Improving a Minibinder Against a Short-Chain Dehydrogenase

The target is a short-chain dehydrogenase, with the sequence: MPRTVVIGGVGPTTGASLARRFAEEGDQVALWARSNGFTDRLAEDLRAETAGDVGAVQVDVTDPEAVRDGVSAVNDLFGTVDVYVHNTPAPGWSGPLDSDPEELATTLDTVCYGFTLVVDELLADLREDGGTVILNTGDFARWIAREMAAQLAPEGVHVAHVFIDGRVNSESIPDEIPDEKRADPDVLAEEFLHLVEQDRDAWSFDVDFRPWGDDAFRTWR

The starting binder has the sequence: NKLYKYLLRLFFKFKKEFAKFKKDLRKEFPDDDDDDVKKKAKKLDDNFEPVKDAFKQFMVERLGFDPDEVDDILKNYDEDDVDDLS

Here is the predicted structure of the unmutated complex.
Amino acid sequence: MPRTVVIGGVGPTTGASLARRFAEEGDQVALWARSNGFTDRLAEDLRAETAGDVGAVQVDVTDPEAVRDGVSAVNDLFGTVDVYVHNTPAPGWSGPLDSDPEELATTLDTVCYGFTLVVDELLADLREDGGTVILNTGDFARWIAREMAAQLAPEGVHVAHVFIDGRVNSESIPDEIPDEKRADPDVLAEEFLHLVEQDRDAWSFDVDFRPWGDDAFRTWR
Amino acid sequence: NKLYKYLLRLFFKFKKEFAKFKKDLRKEFPDDDDDDVKKKAKKLDDNFEPVKDAFKQFMVERLGFDPDEVDDILKNYDEDDVDDLS
């Protein structure tokens, strides 16, 4: 049976590359976003271009009823969910002088609360055959993923936290930023597939990806 | 549900980061005069209140905590105390 993958928070860069990579594997992929314009077009393109089946579902992950309805919609389309990737936008941490409290409040809601709502709704599916949950929202929510891992790993569910530090390549990146400081979202998507396919005798939990030219490598001394 | 304990640890990490940055302003900005340091110190204090308010609002509105209990926890506890909360 093909694997069923839900991606929470699908936009044009990392989310789209994840969707494509899983669809190319022959998976059934549900694209979650708060609006359907981009995701409807992406689903149509991926159904035409890959072996996978792809559907768009409108879901606000901070709304419990929307999450319940969204999971029901995926179950109707594709059956039991095997993989959940939480990929909602998270504001970067700019340090204490430049922090924006509205961005923090939004992040608590969409990342911490939304991730918990979705995983709770998916528990029965994930437990059925040993599912995978990936939290990909930055360093902010690692602690939530750790708690989930402690609860779910004994039940055969792989929980991983991914931190992508640096600039993910997109049209919005200024042209003067060198190629070596840009993370390739298609290369990153391959690594997410690897996490999903890891043997349970050697699961990763906390994974940090950076392009080789990232400034962080110059400051870790 | 242990979500609130992880959020509290995160809050206390922010609190500690603000305090450390405030303490280290001269090291971070060695060319600042006293007035510049004073302005940055005030900005740090002003920026921390909305951070605290965001965590409180989330714990009260999404997790159903009593507002006065949250105020006490955020004021009087640190990350080492979180496991002792019931």

All structures and effects on binding described here are computed estimates, untested by experiment.

The first mutant combines A54V and D78S, and its predicted binding is enhanced. Ala54, in the binder's second helix, touches only target Ala105, whereas valine also reaches Pro101 and Leu104. The branched side chain probably fills this nonpolar patch more completely. Binder position 78 lies in a loop and makes no lasting target contact as either residue, so valine is the likelier contributor. Both changes are kept, and this mutant becomes the current lead.

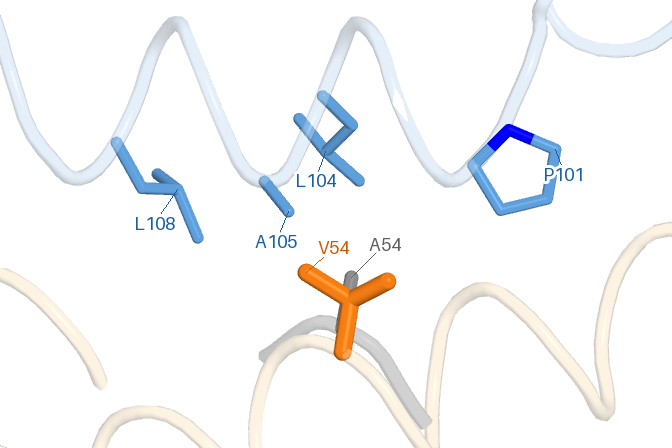
A54V beside target Pro101, Leu104, Ala105 and Leu108, with the old side chain gray, the new one orange and the target's residues blue. The close-ups each come from a single predicted structure, whose polar contacts are dashed; some don't hold up in repeat predictions, and the text doesn't count them.

In the computational screen, L3I with F55Y is predicted to weaken binding greatly. In the binder's first helix, Leu3 rests on target Cys112 and Tyr113, while isoleucine sits against Thr116 and Leu117. In the second helix, Phe55 lies against target Leu108, which tyrosine only grazes. The added hydroxyl may suit this greasy surface poorly, though either change could be responsible.

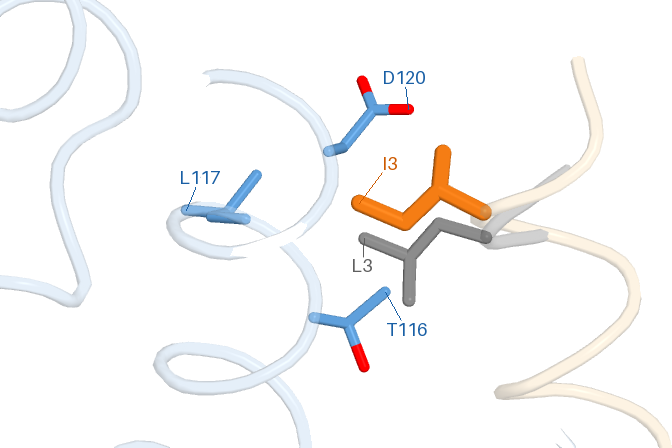
L3I near target Thr116, Leu117 and Asp120, with the old binder superimposed on the new pose.

The R9W, V54E mutant loses predicted affinity relative to the current lead. Binder Arg9, in the first helix, only brushes target Glu147, and tryptophan instead meets Trp143, which loses its contact with binder Lys13. Glu54 retains valine's neighbors, target Pro101, Leu104 and Ala105, but these side chains offer its charge no partner, a plausible cost.

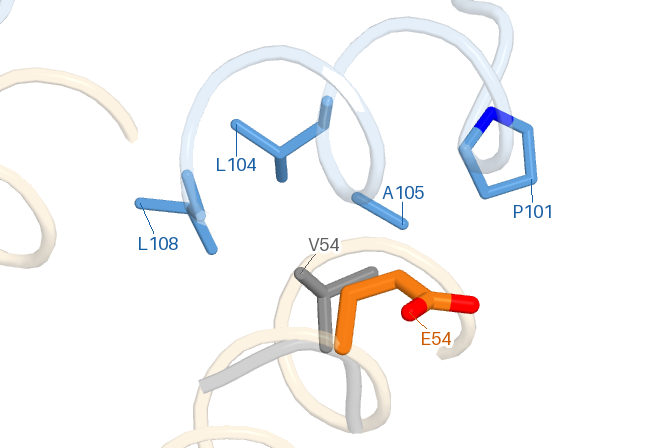
V54E among target Pro101, Leu104, Ala105 and Leu108.

Applied together, F21R, K43H and F55H are predicted to be highly detrimental. In the current lead, binder Phe21 covers target Pro96 and Leu97, Lys43 lies along Leu97 and hydrogen-bonds to its backbone, and Phe55 contacts Leu108. The mutant cannot be placed reliably on the target, so its contacts are unknown. Replacing two nonpolar rings with polar groups may remove too much hydrophobic surface.

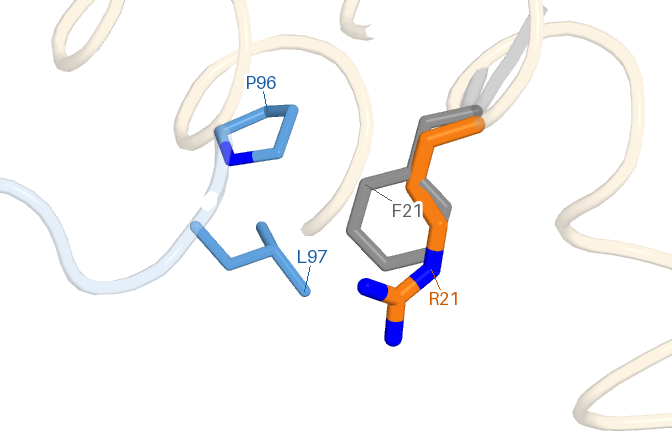
F21R near target Pro96 and Leu97, with the mutant superimposed on the earlier design's pose.

The next mutant carries F14L and E79R, which sharply lower the computed affinity. Phe14, in the binder's first helix, spans target Trp93, Leu104 and Phe140. Leucine keeps Phe140 but exchanges the others for Leu108, and binder Leu10 also loses Phe140. Position 79 in the binder's fourth helix, previously without a stable contact, now forms a salt bridge to target Glu147. That ion pair apparently cannot offset the rearranged packing.

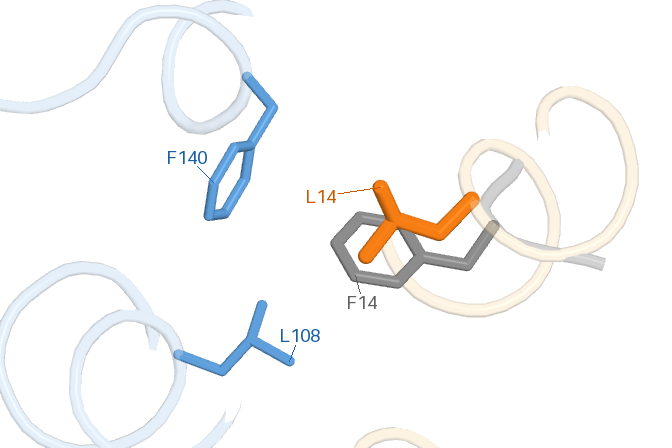
F14L beside target Leu108 and Phe140, with the old binder superimposed on the new pose.

With F18Q and N47W, predicted binding is greatly diminished. Binder Phe18 lies against target Trp93 and Pro96, and glutamine holds neither. Binder Asn47 hydrogen-bonds to the Pro96 backbone; tryptophan spreads over Trp93, Pro96, Ser99 and Pro101 but gives up that bond. The bond from binder Lys43 to Leu97 also disappears, suggesting that bulk is a poor substitute for a polar fit to this target loop.

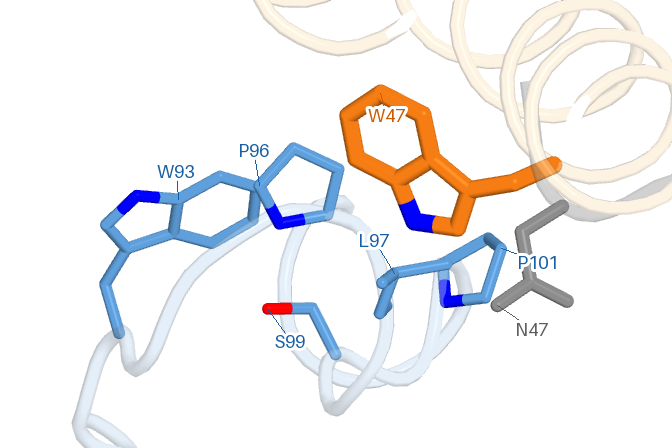
N47W with target Trp93, Pro96, Leu97, Ser99 and Pro101.

The combination of E17M and N47V is predicted to weaken binding. In the binder's first helix, Glu17 touches target Pro96, whereas methionine reaches Trp93 and Trp220. Val47 only skims the target, and its side chain cannot hydrogen-bond to Pro96. Binder Lys43 again loses its bond to Leu97, supporting the idea that Asn47 helps hold this region together.

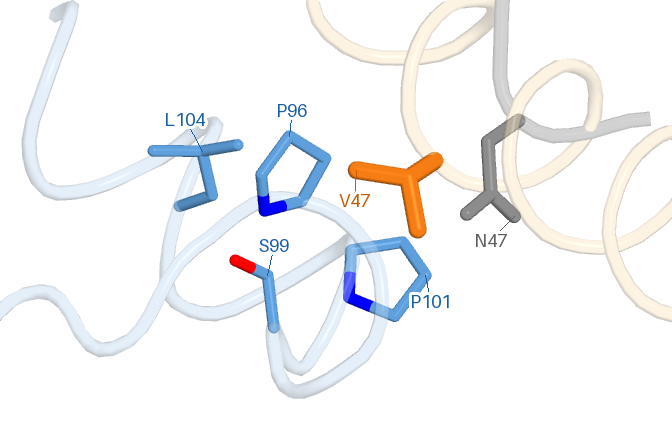
N47V near target Pro96, Ser99, Pro101 and Leu104, with the old binder superimposed on the new pose.

The Y6H, F18E, V54A mutant loses much of its modeled affinity. Binder Tyr6 contacts target Ile144 and Glu147, while histidine moves to Trp143. Glu18 leaves target Trp93 and Pro96, and Ala54 retains only Leu104. Binder Phe29 and Lys40 also lose Leu97. Nonpolar contact thins in several places, so no single change can be blamed.

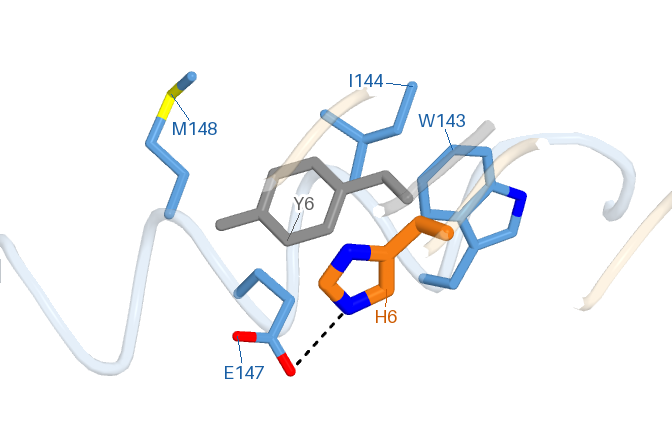
Y6H near target Trp143, Ile144, Glu147 and Met148.

Pairing K13N with V54A is predicted to be detrimental. Lys13, in the binder's first helix, lays its long side chain against target Trp143, which the shorter asparagine scarcely reaches. Ala54 keeps target Leu104 and Ala105 but loses Pro101. The result agrees with a preference for valine there, although K13N may share the cost.

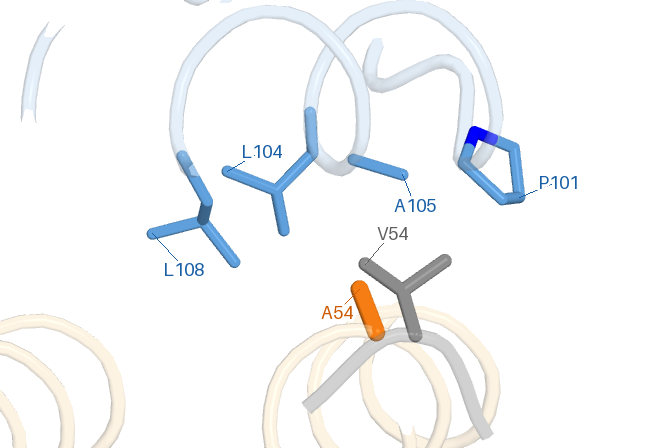
V54A beside target Pro101, Leu104, Ala105 and Leu108.

Introducing V51A and F55S lowers predicted affinity steeply. Val51, in the binder's second helix, contacts target Trp93 and Leu104, but alanine makes only a glancing contact with Leu108. Ser55 trades phenylalanine's packing against Leu108 for a hydrogen bond to target Tyr113. Shrinking both side chains probably leaves a gap for which that bond cannot compensate.

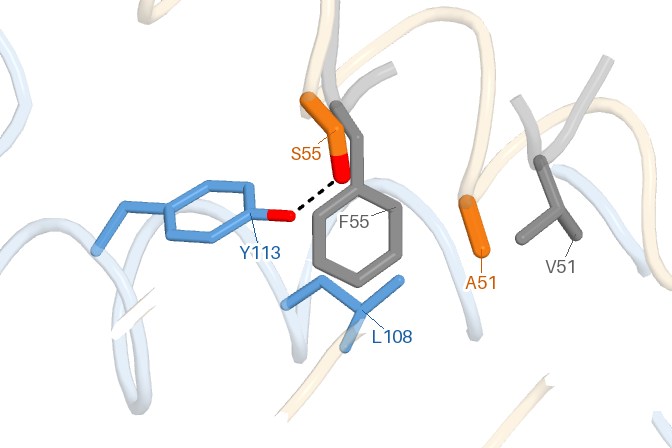
V51A and F55S near target Leu108 and Tyr113, with the old binder superimposed on the new pose.

In the mutant bearing L3Y, Y6H and F18S, predicted binding is roughly preserved. Binder position 3 shifts from target Cys112 and Tyr113 to Thr116 and Ile144. His6 leaves Ile144 and Glu147 and hydrogen-bonds to the target backbone at Asp139, Phe140 and Trp143. Ser18 loses target Trp93 and hardly reaches Pro96. Gains and losses may cancel, so Phe18 appears dispensable in some settings. The current lead is unchanged.

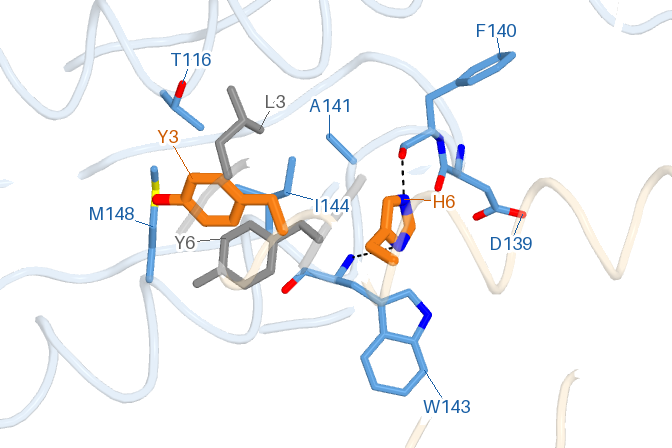
Y6H and L3Y with target Thr116, Asp139, Phe140, Ala141, Trp143, Ile144 and Met148.

L3Y with F58H is predicted to strengthen binding greatly. Here binder Tyr3 keeps leucine's contacts with target Cys112 and Tyr113, adds Thr116, and hydrogen-bonds to the Tyr113 backbone. In the second helix, His58 preserves phenylalanine's contacts with target Leu108 and Tyr113 and adds Asp109. Each new ring carries a polar group, which plausibly suits a surface mixing nonpolar and polar atoms. Their separate contributions are unresolved, and both enter the current lead.

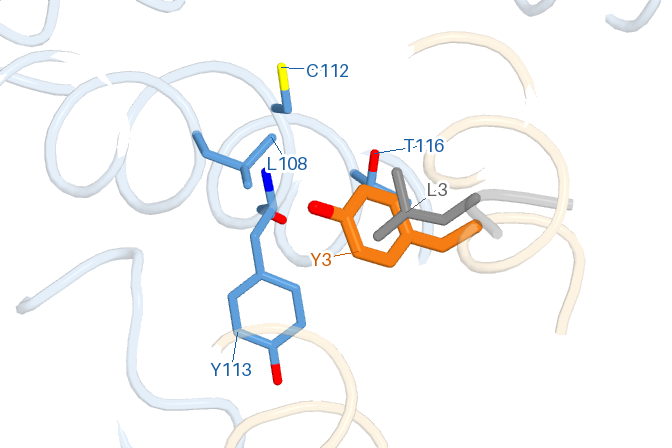
L3Y beside target Leu108, Cys112, Tyr113 and Thr116.

The Y6M, F14I, F21L mutant gains predicted affinity. Binder Tyr6 contacts target Ile144 and Glu147 and hydrogen-bonds to Gln151; methionine lies against Trp143 and Glu147, without that bond. Ile14 loses target Leu104 but keeps Phe140 and, unlike the earlier leucine, Trp93. Leu21 covers target Pro96 and Leu97 as phenylalanine does. These contacts do not readily explain the gain. All three changes are carried into the current lead.

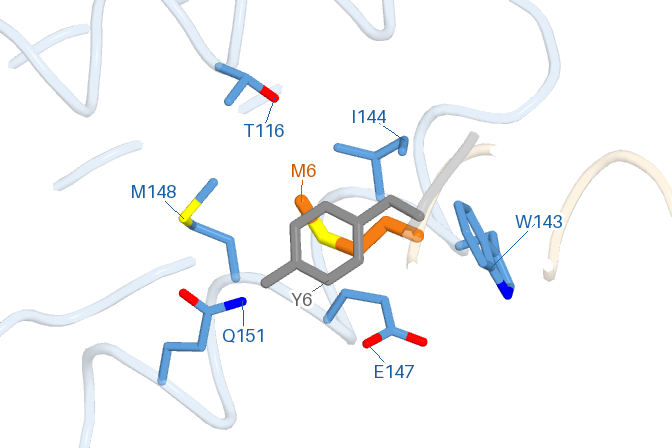
Y6M near target Thr116, Trp143, Ile144, Glu147, Met148 and Gln151.

Applied to this binder, K40L and V51T are predicted to be severely detrimental. In the current lead's second helix, Lys40 touches target Leu97 and Val51 touches Leu104. Modeling finds no dependable arrangement for the mutant. Threonine may bring an unsatisfied hydroxyl to a nonpolar site, or removing lysine's charge may disturb the binder itself.

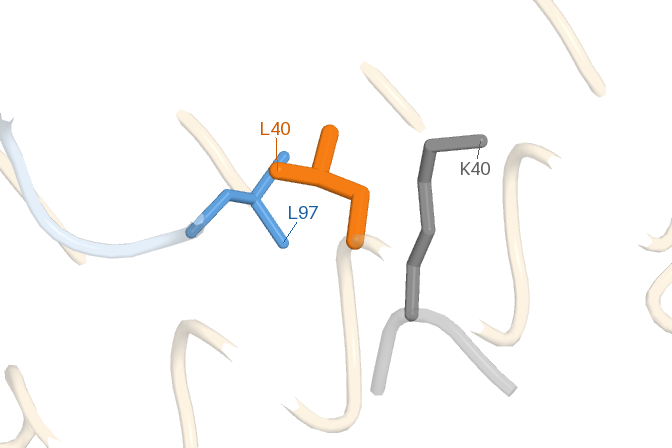
K40L near target Leu97, with the mutant superimposed on the earlier design's pose.

Together, M6K, R9N and F55W lower the computed affinity. Binder Lys6 keeps methionine's contacts, adds target Ile144 and forms a salt bridge with Glu147. However, replacing binder Arg9 with asparagine removes the current lead's own salt bridge to Glu147, so the ion pair merely moves. Trp55 retains target Leu108 and adds Leu104. The contacts give no clear reason for the loss, and the changes are discarded.

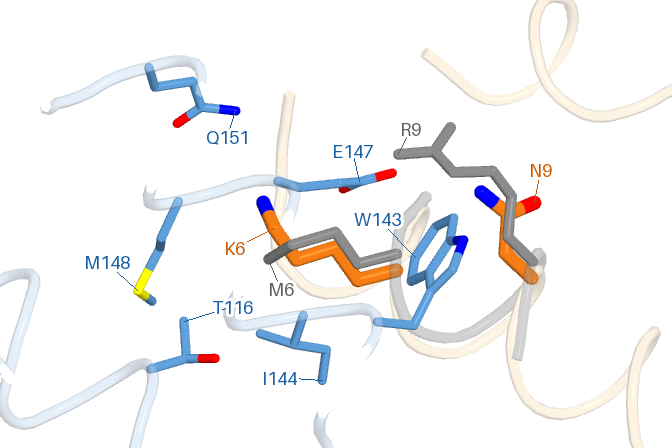
M6K and R9N near target Thr116, Trp143, Ile144, Glu147, Met148 and Gln151.

The best design therefore carries L3Y, Y6M, F14I, F21L, A54V, F58H and D78S. It is predicted to bind far better than the starting binder, through a confidently modeled interface.

Its sequence is: NKYYKMLLRLFFKIKKEFAKLKKDLRKEFPDDDDDDVKKKAKKLDDNFEPVKDVFKQHMVERLGFDPDEVDDILKNYSEDDVDDLS

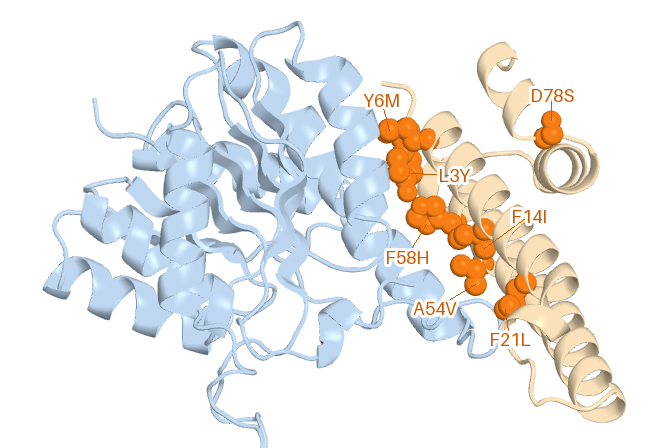
The final complex, with the target pale blue, the binder pale orange and side chains that differ from the start shown as orange spheres.

Taken together, the predictions favor a hydrophobic center bordered by well-placed polar groups, although every mutant combines changes and individual preferences remain inferences. The binder's Val51, Val54 and Phe55 cover the target helix bearing Pro101, Leu104, Ala105 and Leu108. Binder Ile14 and Phe18 meet target Trp93, Leu21 covers Pro96 and Leu97, and Met6 and Leu10 lie against Trp143.

At the borders, the models favor polar rings at binder positions 3 and 58, with Tyr3 bonding to the target's Tyr113 backbone and His58 to Asp109. Binder Lys43 and Asn47 hydrogen-bond to the backbone of the target loop at Pro96 and Leu97, while binder Arg9 and Arg62 pair with target Glu147 and Asp109, respectively. The predictions argue against smaller or more polar side chains at binder positions 51, 54 and 55, against nonpolar replacements for Asn47, and against trading established packing for a new salt bridge or hydrogen bond.